The target was a DUF6894 domain-containing protein from Hyphomicrobiales.

Target sequence: MARYFFDLTNGDGPVRDDQGQEVSTREGISREVSRILADIAREELPDRGNGAISIEVRDERGQPVLTGCLSFQTRWHDEPEH

Starting antibody Fv, numbered sequentially along each chain: VH: QVQLVQSGAEVKKPGASVKVSCKASGYTLTEDPLHWVRQAPGQGLEWMGYIYPAVNYKKYAQNFQDRVTMTRDTSISTAYMELSRLRSDDTAVYYCARGEWDDDDRLRVYWGQGTTVTVSS VL: DIVMSQSPSSLSASVGDRVTITCKSSQSLFSLLFGENFLAWYQQKPGKSPKLLIYWASSRASGVPDRFSGSGSGTDFTLTISSLQPEDFATYYCQQSYSYRTFGQGTKLEIK

Predicted structure:
């Protein structure tokens, strides 16, 4: 078990995790990132046509260990090229 | 058993602040977003905002944006909602709530028992 | 903010009746990304916390009896109780979660 900090960035600007959480495995970190991204997307993205949500995971020394990003774009195929 | 246990009733004067706590048990606080909803006497439900404790992310309803602060302390599995510059029309029951997907991929929502806040001169 | 309007404000019905409650939003609740309408229905009894009945307009929440069903799309939604039971007398709220969250003003269902 080690403590990791999950910093978020989206359209509302950056959010620093000041408390962190204990995670035991590399796969556990990745799973947590995926879960958080999906949950925030469900809460936030219904009303947005395009967007991105990023999480940067830091260890206790402040070193980045994983970055996850969820992005989506929509494009109307019947719109003029110009 | 998933439970959300809220702090007890509060009586406040106009202009004061109130901080309501919501302690989670039976699950890890960081697993899901936590919502705050209030209900004035004889009135309907009003959503105030949510916090996602895992990343300290918050989104507030527009009419509370400048008066509400949502925080958490993951070491004691507790979330907080603070409402400042209280007015008499802030008299309400304040609820915390979280969603969970069950084993059959159906949604369930757990609610705290409610915290009555009375704002009077 | 998305405004949610419920109709009627109150109604009286008997055990065994079929009841419908309607909810209208000021804009579409359909999300292209998720392919769902972000509309929920809640039940609340006096002095109790709300209980989720329906999410995504038509999906029944965990543990909710089959007599509760939701329908509608876009801006117009309906909650139906096919055969009222004594425990169904309560206030019902619709709630959108498309942009922020907004509740309807509620519909009180009383025993006739």
């Amino acid at each position: 078990m080690a403590r990791y900090f999950f910093d978020l960035t989206n359209g509302d600007g950056p959010v620093r995790d000041d408390q962190g959480q204990e995670v035991s495995t590399r796969e556990g970190i990745s799973r947590e990132v995926s879960r958080i991204l999906a949950d925030i997307a469900r809460e936030e993205l219904p009303d947005r046509g395009n967007g991105a949500i990023s999480i940067e995971v830091r260890d206790e020394r402040g070193q980045p260990v994983l970055t996850g990003c969820l992005s989506f774009q929509t494009r109307w195929h019947d719109e003029p090229e110009h | 058993q998933v439970q959300l246990v809220q702090s007890g009733a509060e009586v406040k004067k106009p202009g004061a602040s109130v901080k309501v706590s919501c302690k989670a048990s039976g699950y890890t606080l960081t697993e899901d977003p936590l919502h705050w909803v209030r209900q004035a006497p004889g009135q309907g439900l009003e959503w105030m905002g949510y916090i996602y404790p895992a990343v300290n992310y918050k989104k507030y309803a527009q009419n509370f944006q400048d008066r509400v602060t949502m925080t958490r302390d993951t070491s004691i599995s507790t979330a907080y909602m603070e409402l400042s510059r209280l007015r008499s029309d802030d008299t309400a029951v304040y609820y915390c709530a979280r969603g969970e997907w069950d084993d059959d991929d159906r949604l369930r929502v757990y609610w705290g028992q409610g915290t009555t806040v009375t704002v009077s001169s | 903010d998305i405004v949610m309007s419920q109709s009627p404000s109150s109604l009286s019905a008997s055990v065994g009746d079929r009841v419908t409650i309607t909810c209208k939003s000021s804009q579409s609740l359909f999300s292209l990304l998720f392919g769902e309408n972000f509309l929920a229905w809640y039940q609340q009894k006096p002095g109790k916390s709300p209980k989720l009945l329906i999410y995504w307009a038509s999906s029944r929440a965990s543990g909710v009896p089959d007599r509760f069903s939701g329908s509608g799309s876009g801006t117009d939604f309906t909650l139906t109780i096919s055969s009222l039971q004594p425990e169904d007398f309560a206030t019902y709220y619709c709630q959108q979660s498309y942009s922020y969250r907004t509740f309807g003003q509620g519909t009180k269902l009383e025993i006739k």

All structures and binding outcomes described here were computed predictions rather than experimental measurements.

## Variant 1

The first variant combined VH T28N, P33I and V55T. VH Thr28 had no stable contact, Pro33 grazed target Asp39, and VH Val55 lay against target Phe6 and Ile36. Predicted binding rose sharply, and this became the parent sequence.

VH Asn28 remained uninvolved, whereas Ile33 rested on target Asp39 and Glu43, and VH Thr55 additionally reached target Leu8. VH Tyr57 gained contact with target Val15, and VL Ser31 hydrogen-bonded to the target's Pro46 backbone. Fuller packing probably helped, although no single edit could be credited.

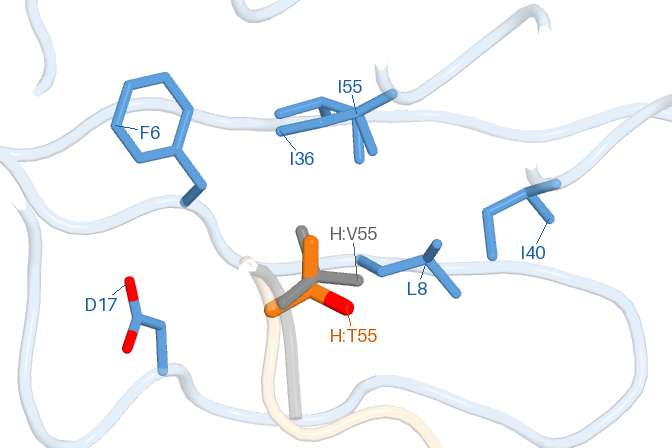
VH V55T near target Phe6, Leu8 and Ile36, with the old side chain gray, the new orange and the target blue. Throughout, dashed lines are the polar contacts of just the one model drawn; the description keeps to bonds found in a majority of the models.

## Variant 2

The reversions VH I33P and T55V accompanied VH Y57N. Tyr57 had touched target Leu8 and Val15 and hydrogen-bonded to Asn10, Asp12 and Glu44. With these edits, the antibody was expected to bind far less tightly. No reliable complex emerged, plausibly because the recently gained packing and the tyrosine's reach were removed together.

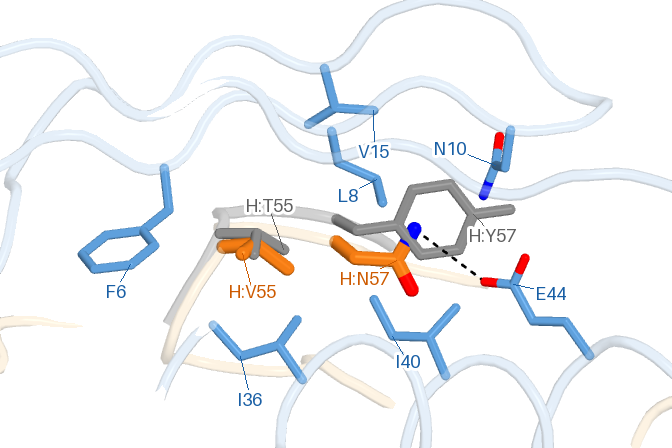
VH Y57N and T55V near target Phe6, Leu8 and Glu44.

## Variant 3

VH Y50L replaced a contact with target Glu43 and Glu44. VL L33F altered a leucine touching target Leu45 and Phe72, and VL F34W a ring against target Ala41, Arg42, Leu45 and Pro46. The predicted binding outlook was strongly negative. The antibody's placement was uncertain, so crowding in CDR-L1 remained only a possible cause.

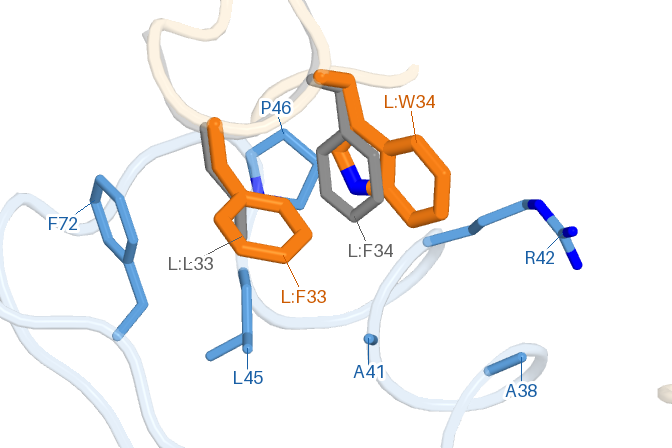
VL F34W and L33F overlaid on the parent pose, near target Leu45, Pro46 and Phe72.

## Variant 4

VL F34Y was combined with Y98F and R101L in CDR-L3. VL Phe34 and Tyr98 had both touched target Pro46, while VL Arg101 formed a salt bridge with target Glu43. Computed binding fell steeply. No dependable pose was found, but leucine could not have preserved the charge pairing, which may have contributed.

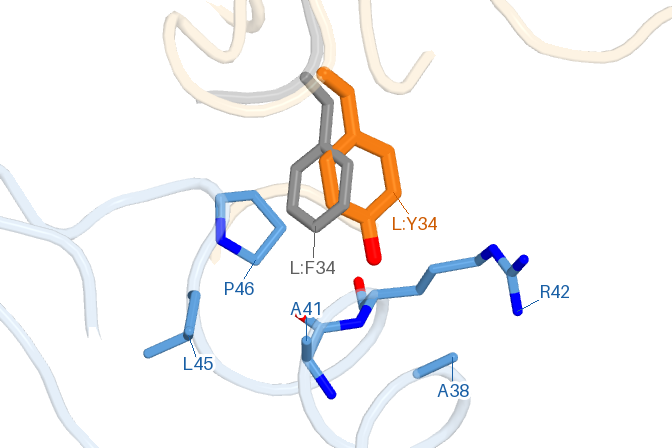
VL F34Y overlaid on the parent pose, near target Ala41, Arg42 and Pro46.

## Variant 5

This variant carried VH Y52V, VH Y57S and VL L33F. VH Tyr52 had hydrogen-bonded to target Arg35 and Asp39 while covering Ile36 and Ile40 on the same helix. The antibody was expected to bind much more weakly. Its contacts could not be assigned, although removing two rings from CDR-H2 plausibly left hydrophobic target surface uncovered.

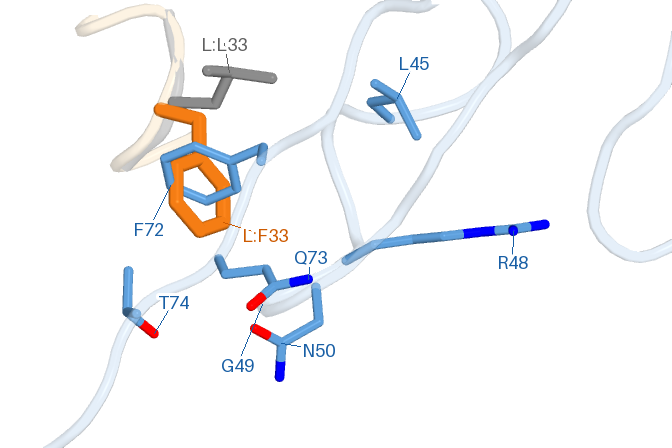
VL L33F overlaid on the parent pose, near target Leu45 and Phe72.

## Variant 6

VH T55Y enlarged a residue facing target Phe6, Leu8 and Ile36, while VL S31Q and F34W enlarged neighbors of target Pro46. The modelled outlook for binding was markedly poorer. No trustworthy arrangement resulted, perhaps because these sites lacked room for larger side chains.

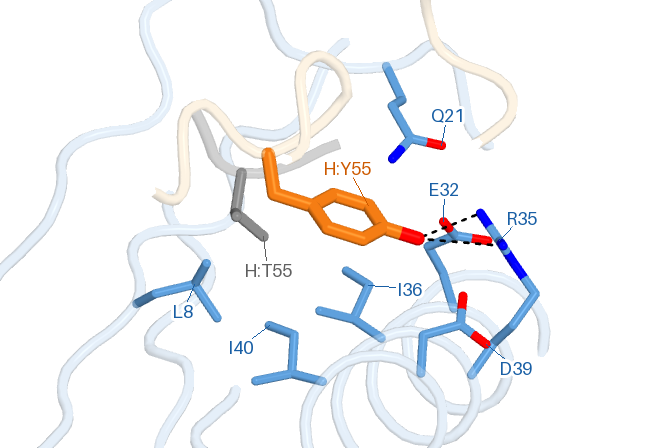
VH T55Y near target Leu8, Arg35 and Ile36.

## Variant 7

VH T30A and Y57F each removed a hydroxyl, and VL F34Y added one. VH Thr30 had hydrogen-bonded to target Gln21, and VH Tyr57 to target Asn10, Asp12 and Glu44. Predicted binding dropped substantially.

VH Ala30 kept only its backbone bond to target Arg35, and VH Phe57 touched target Leu8, Ile40 and Glu44 without hydrogen bonding. VL Tyr34 bonded to the target's Ala41 backbone but left Leu45, and VH Trp101 lost target Arg42. The new bond apparently could not offset these losses.

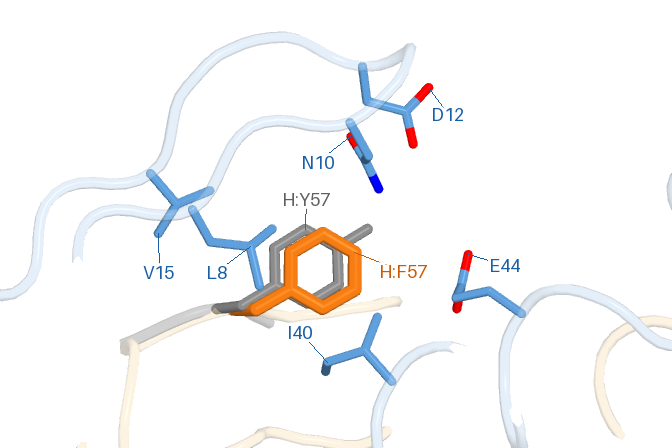
VH Y57F near target Asn10, Asp12 and Glu44.

## Variant 8

VH Y57N again replaced the ring spanning target Leu8 and Glu44, now with VH G99V and R106T at CDR-H3 positions lacking stable contacts. With these edits, far weaker binding was expected. The complex was poorly defined; losing the tyrosine was the simplest explanation, though altered loop shape was also possible.

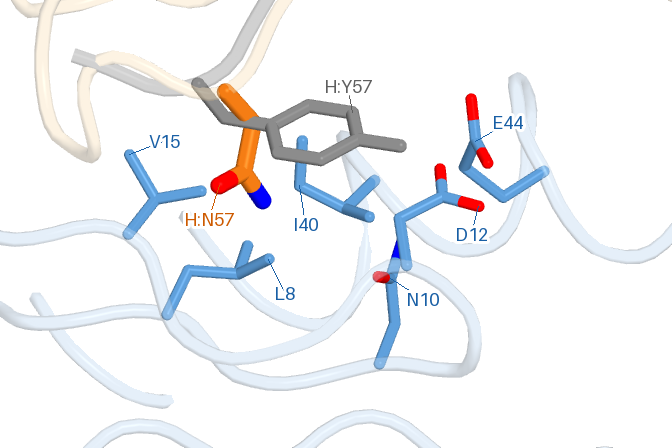
VH Y57N overlaid on the parent pose, near target Leu8, Asn10 and Glu44.

## Variant 9

VH T55V and Y57S changed neighbors of target Leu8, while VL S59N changed a noncontacting CDR-L2 residue. The computed binding outlook was decidedly unfavorable. No reliable pose was obtained, as in every variant that shortened VH Tyr57, suggesting that a small polar residue could not replace the ring.

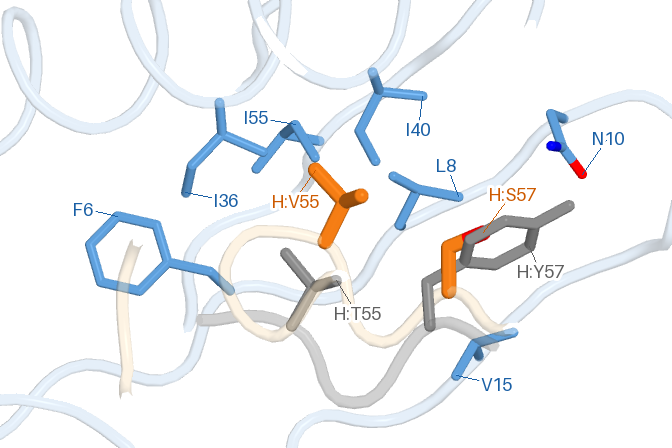
VH T55V and Y57S overlaid on the parent pose, near target Phe6, Leu8 and Val15.

## Variant 10

The edits were VL S31F, L32N and S99K. The serines had hydrogen-bonded to the target's Pro46 backbone and Asp47, respectively, and the leucine had brushed target Phe72 and Thr74. Modelled binding declined sharply.

VL Phe31 touched target Leu45 and Pro46, VL Asn32 disengaged, and VL Lys99 met target Asp47 without a salt bridge. VL Leu33 and Phe34 also lost packing. Forfeiting the serines' bonds and disturbing CDR-L1 probably outweighed the added hydrophobic contact.

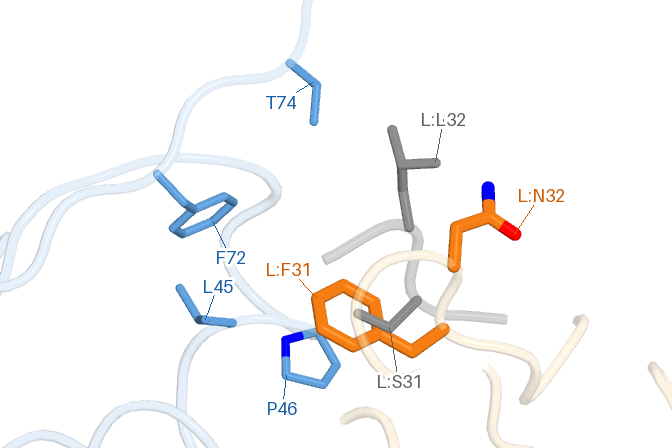
VL S31F and L32N near target Leu45, Pro46 and Phe72.

## Variant 11

VH Y52H and VL F34M replaced rings lying along the target helix, and VH K59N removed salt bridges to target Asp12 and Glu44. The antibody was expected to bind far less tightly. Its position was unresolved, but reduced packing and lost charge complementarity were both plausible causes.

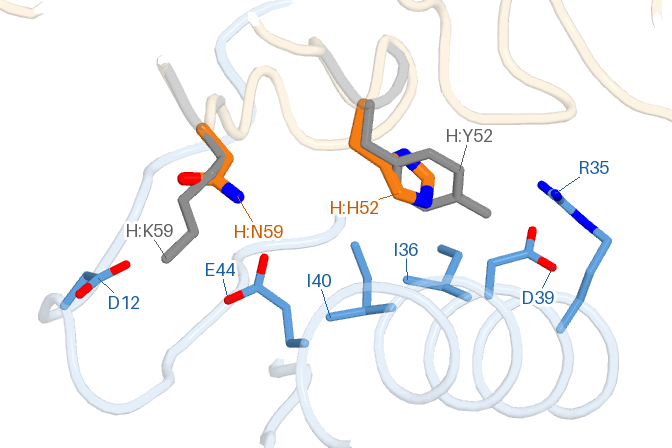
VH Y52H and K59N overlaid on the parent pose, near target Asp12, Asp39 and Glu44.

## Variant 12

VH I33T altered the contact with target Asp39 and Glu43, VL L33W that with target Leu45 and Phe72, and VL F38L that with target Pro46. The predicted outlook was much worse. None of the new residues held a contact, and the antibody shifted, losing backbone bonds from VH Thr30 and Glu31 to target Arg35. The original side chains may have helped seat both domains.

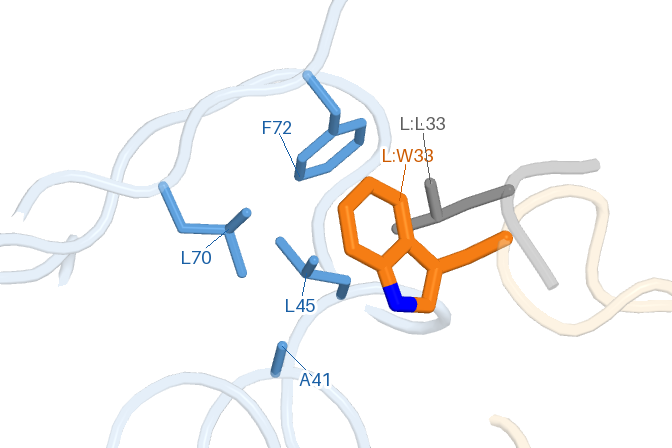
VL L33W near target Leu45, Leu70 and Phe72.

## Variant 13

VH Y52W, VH W101Y and VL S99N changed partners of target Asp39, Arg42 and Asp47, respectively. Computed binding fell greatly. Although each edit preserved aromatic or polar character, no dependable contacts were available to explain the result.

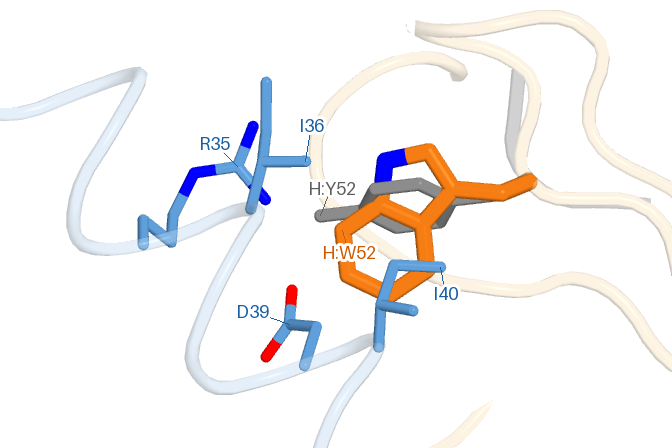
VH Y52W overlaid on the parent pose, near target Arg35, Ile36 and Asp39.

## Variant 14

VH G99L and D105G in CDR-H3 were combined with VL Y100G in CDR-L3. None of the original residues had consistently touched the target. With these edits, the antibody was expected to bind far more tightly, and it became the parent sequence.

VH Leu99 only grazed target Glu43, and neither glycine made contact. VH His35 gained a hydrogen bond to target Glu43, while VH Thr30 and Tyr57 lost theirs to target Gln21 and Glu44. These contacts hardly explained so large a gain; the loops may have settled more favorably.

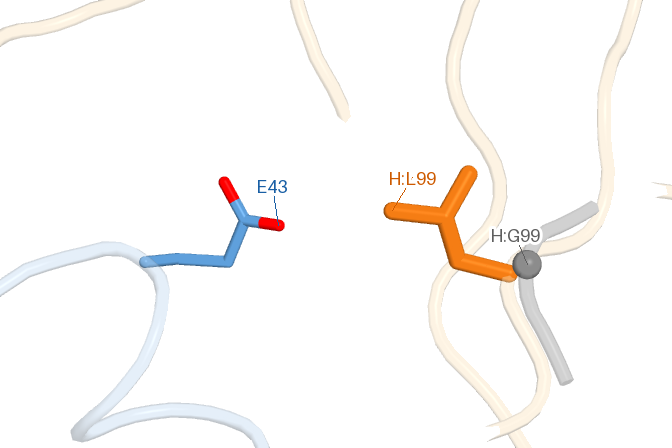
VH G99L beside target Glu43.

## Variant 15

VH K59D reversed a charge paired with target Glu44 and near Arg48. VL S31Y and S99Y replaced the serines bonded to target Pro46 and Asp47. Against the new parent sequence, the predicted binding outlook was strongly negative. No clear pose emerged; repulsion from target Glu44 and crowding by the tyrosines were both possible.

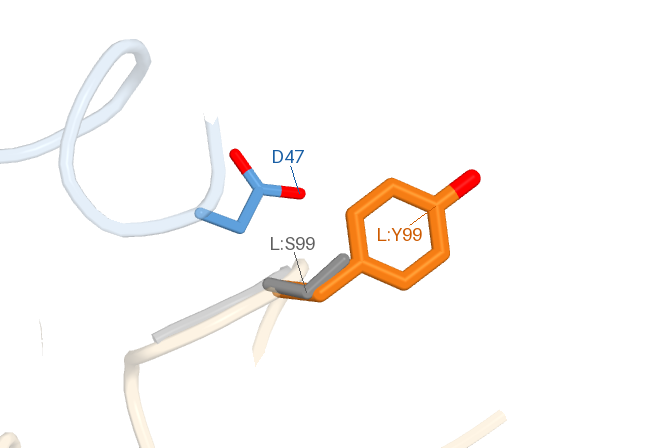
VL S99Y overlaid on the parent pose, beside target Asp47.

## Variant 16

VH Y50F and Y52V removed hydroxyls bonded to target Glu44 and to Arg35 and Asp39, respectively. VL Y98K replaced a ring against target Pro46 and Asp47. Predicted binding stayed about level, and the parent sequence was retained.

VH Phe50 still touched target Glu43, VH Val52 reached only target Ile40, and VL Lys98 kept the tyrosine's partners. VH Ile33, Thr55 and Asn56 lost contacts, but VH Thr30 and Tyr57 regained bonds to target Gln21 and Glu44, perhaps compensating. Tolerance of VH Y52V suggested that the other edits mattered more in variant 5, although the parent sequences differed.

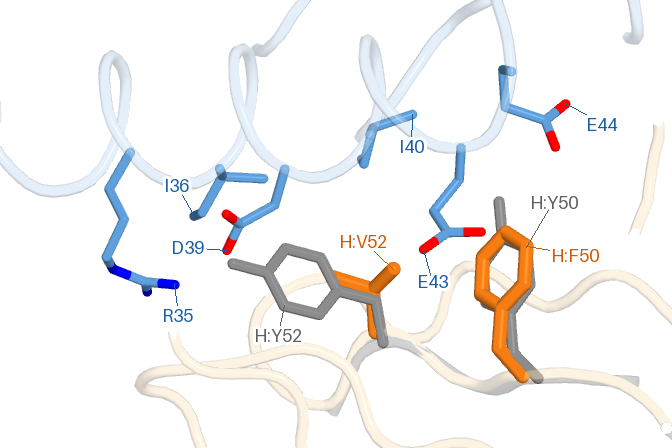
VH Y52V and Y50F near target Asp39, Ile40 and Glu43.

## Interface requirements

The best design was variant 14, predicted to bind far better than the start. It carried VH T28N, P33I, V55T, G99L and D105G, together with VL Y100G.

Final sequence: VH: QVQLVQSGAEVKKPGASVKVSCKASGYNLTEDILHWVRQAPGQGLEWMGYIYPATNYKKYAQNFQDRVTMTRDTSISTAYMELSRLRSDDTAVYYCARLEWDDDGRLRVYWGQGTTVTVSS VL: DIVMSQSPSSLSASVGDRVTITCKSSQSLFSLLFGENFLAWYQQKPGKSPKLLIYWASSRASGVPDRFSGSGSGTDFTLTISSLQPEDFATYYCQQSYSGRTFGQGTKLEIK

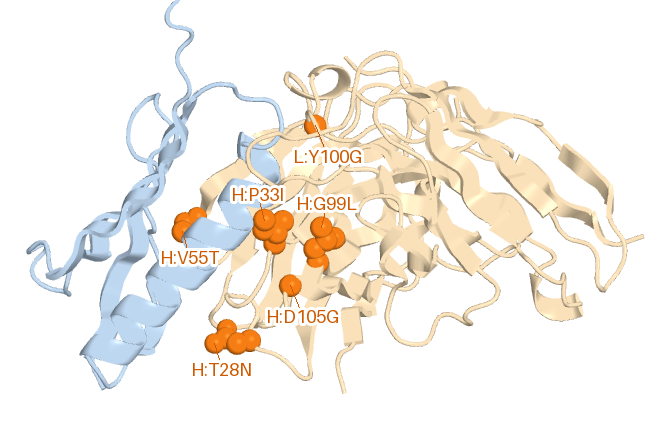
The final complex, with the target pale blue, the antibody pale orange and side chains differing from the start as orange spheres.

The predictions favored close packing along the target helix, with isoleucine at VH 33 and a compact threonine at VH 55 facing target Phe6, Leu8 and Ile36. At VH 57 they favored tyrosine, whose ring covered target Leu8 and Val15 while its hydroxyl could bond to Asn10. Target acids were met by basic residues: Glu44 by VH Lys59, Glu43 by VL Arg101, and Asp17 and Asp18 by the unvaried framework residue VH Arg72.

Around target Leu45, Pro46, Asp47 and Phe72, the preferred surface combined hydrophobic VL Leu33, Phe34 and Phe38 with small hydrogen-bonding serines at VL 31 and 99. Leucine at VH 99 with glycines at VH 105 and VL 100 was favored as a set, whereas the tyrosines at VH 50, VH 52 and VL 98 were jointly replaceable.

The predictions disfavored variants that replaced VH Tyr57, removed salt bridges, or enlarged VH Thr55 or the CDR-L1 contacts. Because edits always came in groups, each positional preference remained an inference.